# Substitutions in a minibinder designed against a probable bacterial nicotinate-nucleotide adenylyltransferase

Target sequence: MDALFGGSFDPVHIAHLIVAEAAADALGENAVIRFLPAREQPFKRAAHVASPEQRAEMLDLAVAGNPRLRVERIELGLPTPSYTVRTLRALGEREPGNRFTLLLGADAARDLAAWWEVEALPALADIVVFARPGSTVLRHPLVSRVIPVPMIDLSATQVRERVKQSRSIRYLVPEPVRAYIADRRLYR

Starting binder sequence: MENEIENPEPITKEEKEKLIEELKKVLKEKGIKWDKPEMEESDKGTLQIANENFTIEAFGQKDYYHVFLYEYLGEKKYKSYKFKIKKN

All structures and outcomes below were computed by modelling the interface, and none was measured experimentally.

## 1. S42N and E52H

Binder S42, on the first strand, rested against target R110, and the backbone of loop residue E52 hydrogen-bonded to target R139. The variant was a far poorer predicted binder than the parent sequence (the best design so far) and was discarded. It could not be placed reliably on the target, leaving the cause unclear.

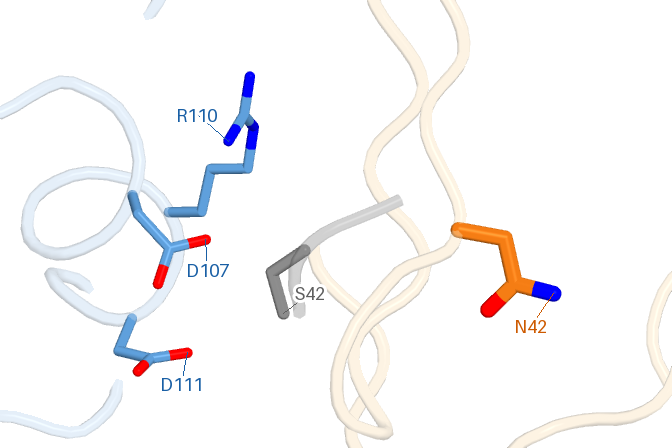
S42N, overlaid on the parent pose, with the old side chain in gray, the new one in orange and target D107, R110 and D111 in blue. The close-ups each come from a single predicted structure, whose polar contacts are dashed; the description keeps to bonds found in a majority of the models.

## 2. T55Y and F68R

On adjacent binder strands, T55 hydrogen-bonded to the backbone of target R139 and F68 lay against target A113. Predicted binding was essentially unchanged, so the parent sequence stayed. Y55 traded the hydrogen bond for packing on target R139, H140 and P141. R68 bonded to the target's A113 backbone and paired with its E119, but losses, including some near the binder's N-terminus, may have offset these gains.

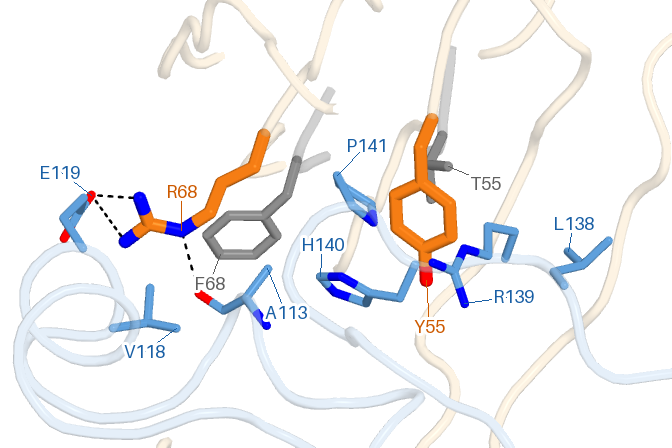
T55Y and F68R with target A113, E119 and R139 to P141.

## 3. D43G and Q48S

Binder loop residue D43 made a backbone hydrogen bond to the like-charged target D107, while Q48, on the second strand, touched target L138. Predicted binding became much weaker, and both substitutions were dropped. No dependable pose emerged. Glycine may have loosened the loop, or serine may have left L138 poorly covered.

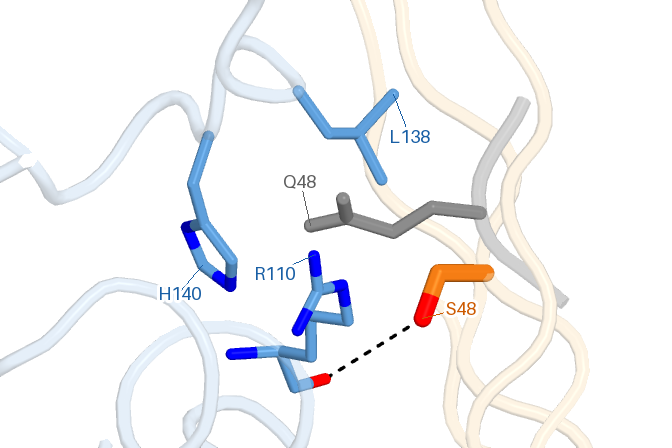
Q48S with target R110, L138 and H140.

## 4. E40A

E40, on the binder's first strand, lay against target L138. Alanine there gave a better predicted binder, which became the parent sequence. A40 kept the contact, so the gain probably came from removing a carboxylate from beside a hydrophobic side chain.

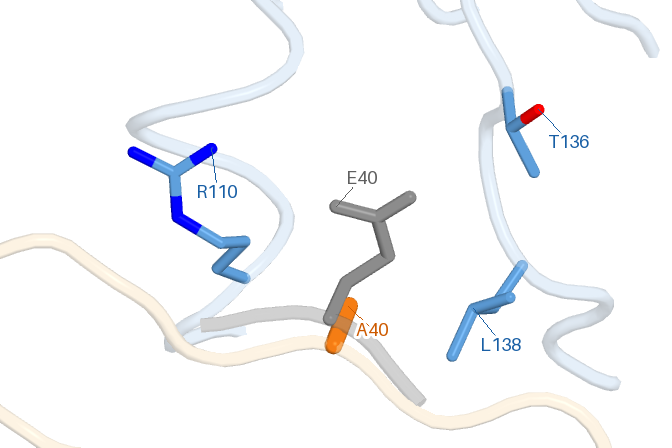
E40A with target R110, T136 and L138.

## 5. N51H and E52K

Binder N51, ending the second strand, and E52 only grazed target R139 in the new parent sequence. The variant was rejected, its predicted binding being far weaker. Its placement was uncertain, although repulsion between the lysine and R139 was one plausible cause.

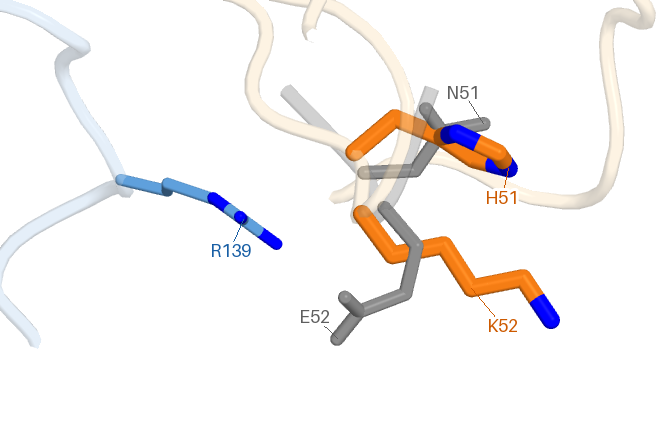
N51H and E52K, overlaid on the parent pose, with target R139.

## 6. I5L and E38Y

I5, in the binder's N-terminal loop, contacted target A114, and first-strand E38 contacted target L138. This pair produced a much poorer predicted binder and was not kept. Without a reliable pose, contacts could not explain the loss.

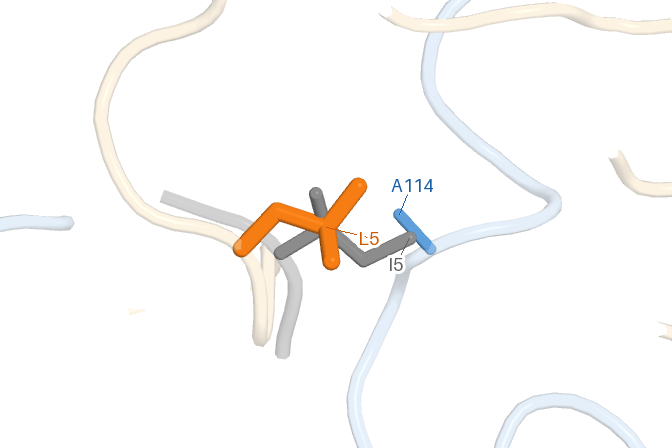
I5L with target A114.

## 7. E52A

Binder E52, which made only marginal contact with target R139, was changed alone. Predicted binding held level, and the parent sequence was retained. A52 hydrogen-bonded to R139 through its backbone, suggesting that the glutamate side chain contributed little.

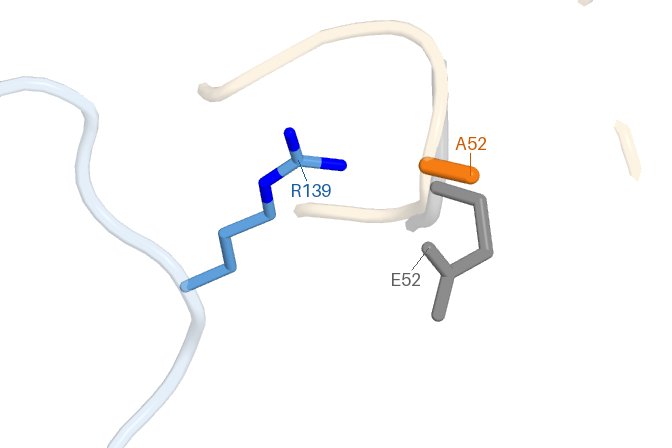
E52A with target R139.

## 8. E4V and E57K

Binder E4 shared a backbone hydrogen bond with target A114 and rested on target W116. On the third strand, E57 hydrogen-bonded to the target's H140 and A113 backbone. Predicted binding was drastically weaker, and the variant was abandoned. No convincing pose was found. Lysine, unable to accept hydrogen bonds through its side chain, may have suited this polar site poorly, but valine could also have contributed.

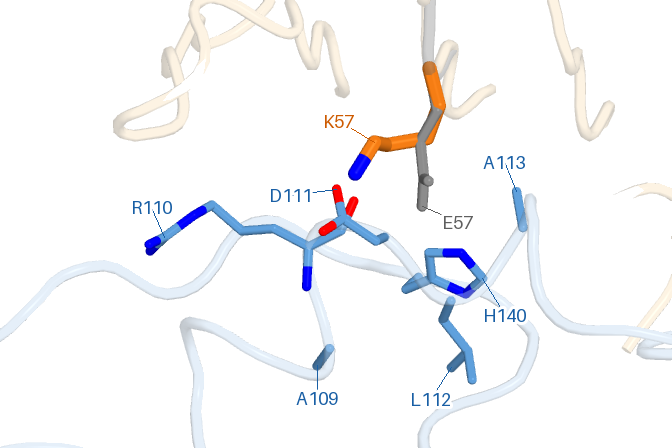
E57K, overlaid on the parent pose, with target A109 to A113 and H140.

## 9. D43E and F59Y

Binder D43 sat near target D107, and third-strand F59 covered target D111 and A114. The variant was a comparable predicted binder and did not replace the parent sequence. E43 packed against D107 and formed a backbone hydrogen bond to it, while Y59 bonded to the D111 backbone. The cost of shedding water from these polar groups may have cancelled the benefit.

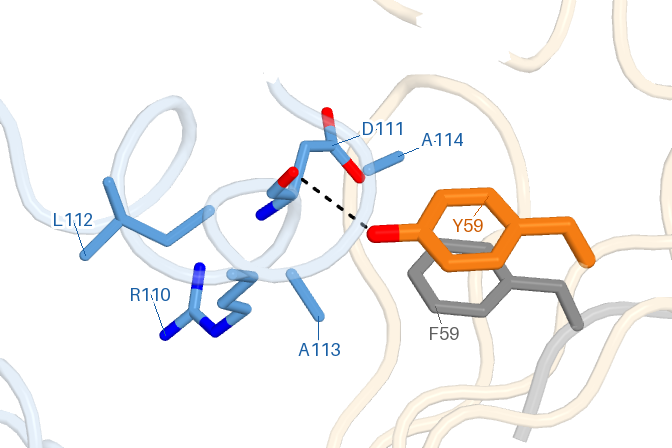
F59Y with target D111, A113 and A114.

## 10. D43E and A50Q

Here the substitution of binder D43, near target D107, accompanied one at second-strand A50, which touched target L138. The result, a far poorer predicted binder, was discarded. Its pose was unresolved. Because D43E had been tolerated in variant 9, the likelier cause was the larger, polar glutamine crowding L138.

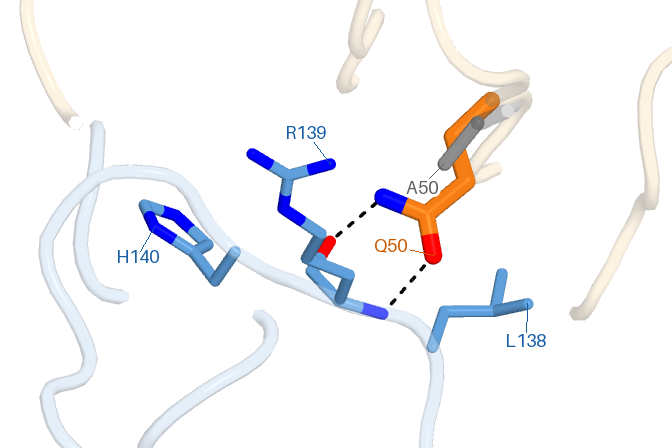
A50Q with target L138, R139 and H140.

## 11. E4K and D43E

Binder E4 contacted target A114 and W116, and D43 still lay near target D107. Predicted binding was stronger, and both substitutions entered the parent sequence. E43 again bonded to D107 through its backbone. K4 only brushed A114, while binder N3 shifted onto target Y83 and W115. Lysine may have complemented nearby acidic target residues, although the contacts did not show this and its effect was not isolated.

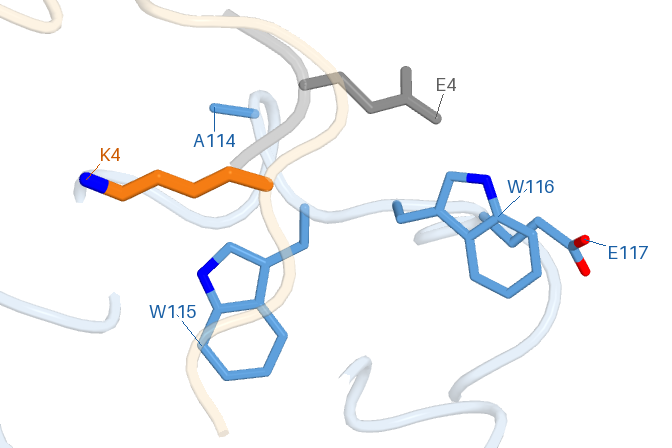
E4K with target A114, W115, W116 and E117.

## 12. E38Y and M39F

On the binder's first strand, E38 rested against target L138 and M39 scarcely reached it. The aromatic pair made a poorer predicted binder and was set aside. Neither ring gained a contact, and the binder's N-terminus rearranged, with M1 losing hydrogen bonds to target S82 and T84. Both variants carrying E38Y had lost ground, which cast suspicion on the tyrosine.

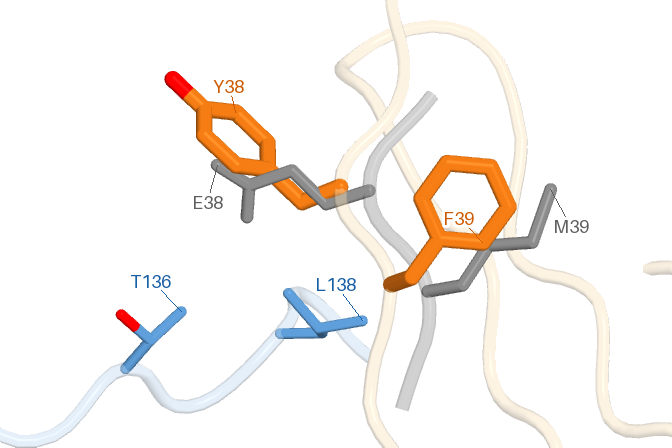
E38Y and M39F with target T136 and L138.

## 13. E43I and Y78F

Binder E43 lay against target D107, and Y78, on the fifth strand, against target P141. With weaker predicted binding, the variant was not adopted. I43 kept the backbone hydrogen bond without the charge repulsion, and F78 additionally reached target L142. These apparent gains left the decline unexplained, unless lost N-terminal contacts with target T84, W115 and W116 outweighed them.

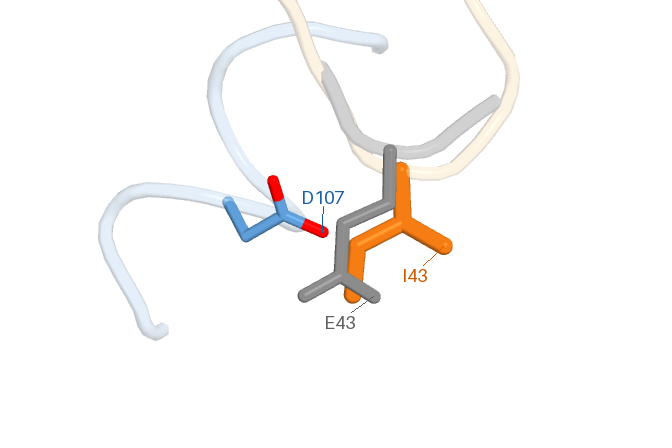
E43I with target D107.

## 14. P8R and Q48M

Binder loop residue P8 had no persistent target contact, whereas Q48 touched target L138. The variant was a better predicted binder and took over as the parent sequence. R8 formed a salt bridge with target D111, and M48 spread across target R110, L138 and H140. Binder K4 also gained a backbone hydrogen bond to target A114. Charge pairing and broader nonpolar packing could each have helped.

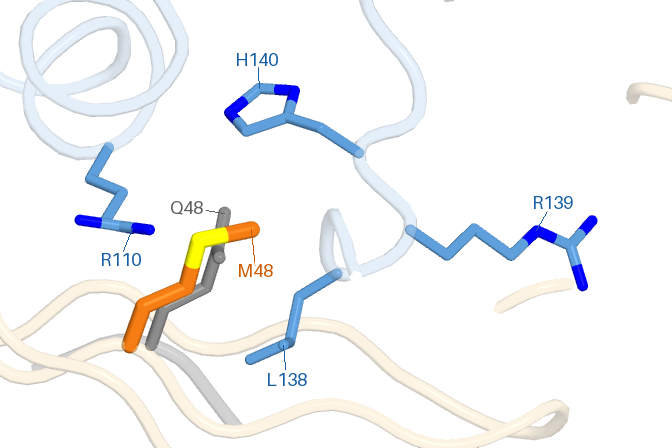
Q48M with target R110, L138 and H140.

## 15. K4E and E57V

Binder K4 contacted target A114 and W116, while E57 hydrogen-bonded to the target's H140 and the backbone of its L112 and A113. Predicted binding turned out far weaker, so the parent sequence stood. E4 only skimmed target A114 and W115, and V57 retained just the packing on A113. Losing the hydrogen bonds at position 57 probably mattered, though the charge reversal may have added to the cost.

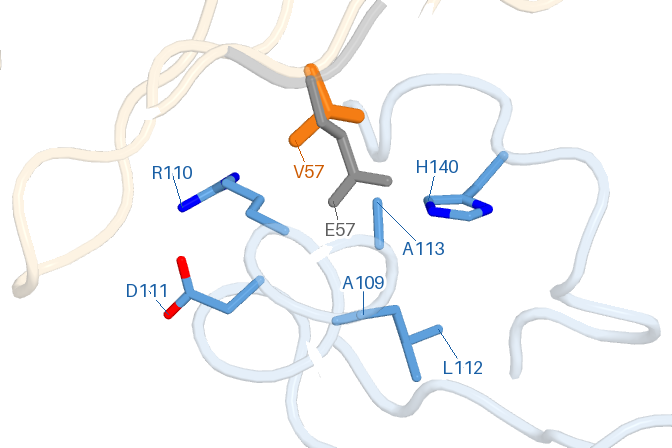
E57V with target L112, A113 and H140.

## 16. N3Y and E57Q

Binder loop residue N3 touched target A114, and E57 bonded to target L112, A113 and H140. This combination gave stronger predicted binding and was carried forward. Y3 covered target D111, A114 and W115, and binder K4 gained a salt bridge with target E119. Q57 hydrogen-bonded to the target's H140 and the backbone of its A109, R110 and A113. An amide both donates and accepts hydrogen bonds, which plausibly suited this site, but the larger ring at position 3 could equally have contributed.

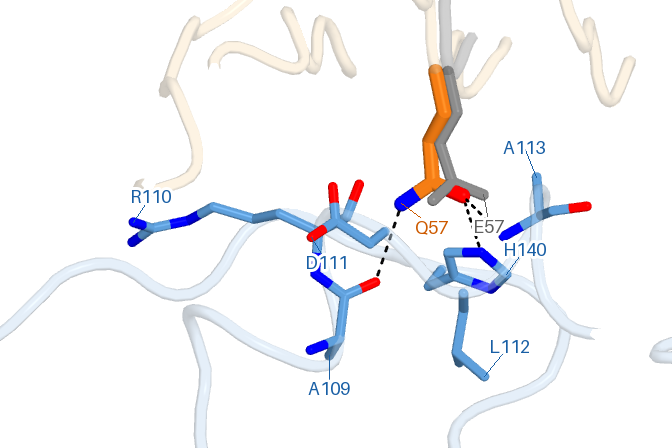
E57Q with target A109, R110, A113 and H140.

## 17. M48I and E52D

Binder M48 spanned target R110, L138 and H140, and the E52 backbone bonded to target R139. A poorer predicted binder resulted, and neither substitution was kept. D52 preserved the hydrogen bond, but I48 no longer reached H140. Since position 52 had tolerated alanine, the shorter, branched isoleucine seemed the likelier cause.

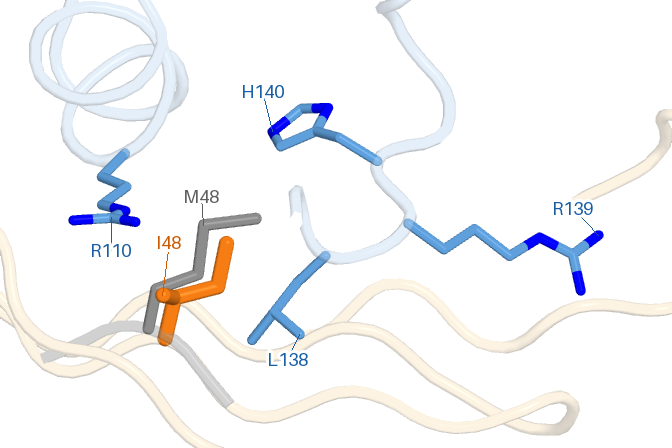
M48I with target R110, L138 and H140.

## Final design and target preferences

Variant 16 was the best overall, combining N3Y, E4K, P8R, E40A, D43E, Q48M and E57Q. It had a confidently modelled interface and far stronger predicted binding than the starting design.

Final binder sequence: MEYKIENREPITKEEKEKLIEELKKVLKEKGIKWDKPEMAESEKGTLMIANENFTIQAFGQKDYYHVFLYEYLGEKKYKSYKFKIKKN

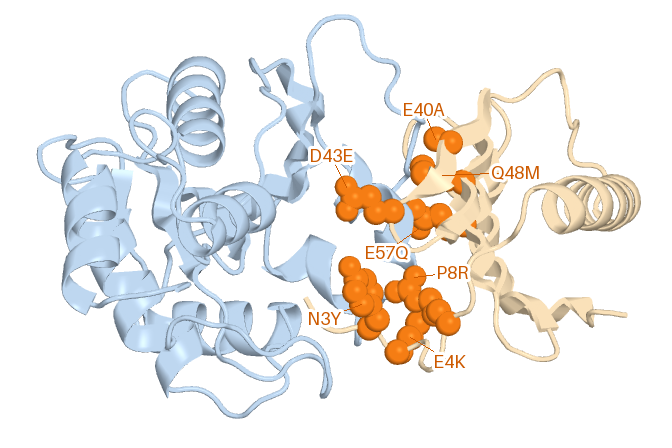
The final complex, with the target in pale blue, the binder in pale orange and side chains that differ from the start as orange spheres.

The predictions favored nonpolar binder residues over target L138: small ones at positions 40 and 50, and a long, flexible methionine at 48. Against target A109 to A114 and H140, they favored a hydrogen-bonding side chain at 57, with glutamine in the best design. Binder F59, F68, Y70, Y72 and Y78 supplied aromatic packing around target A113, A114 and P141. In the binder's N-terminal loop, the preferred set was tyrosine at 3 against target W115, with positive charges at 4 and 8 for target E119 and D111. Glutamate at 43 was accommodated despite the nearby target D107.

Weaker predicted binding accompanied lysine or valine at binder position 57, serine or isoleucine at 48, glycine or isoleucine at 43, glutamine at 50, tyrosine at 38, and histidine or lysine at 52. Only E40A and E52A were tested alone, so the other preferences remained inferences from paired substitutions.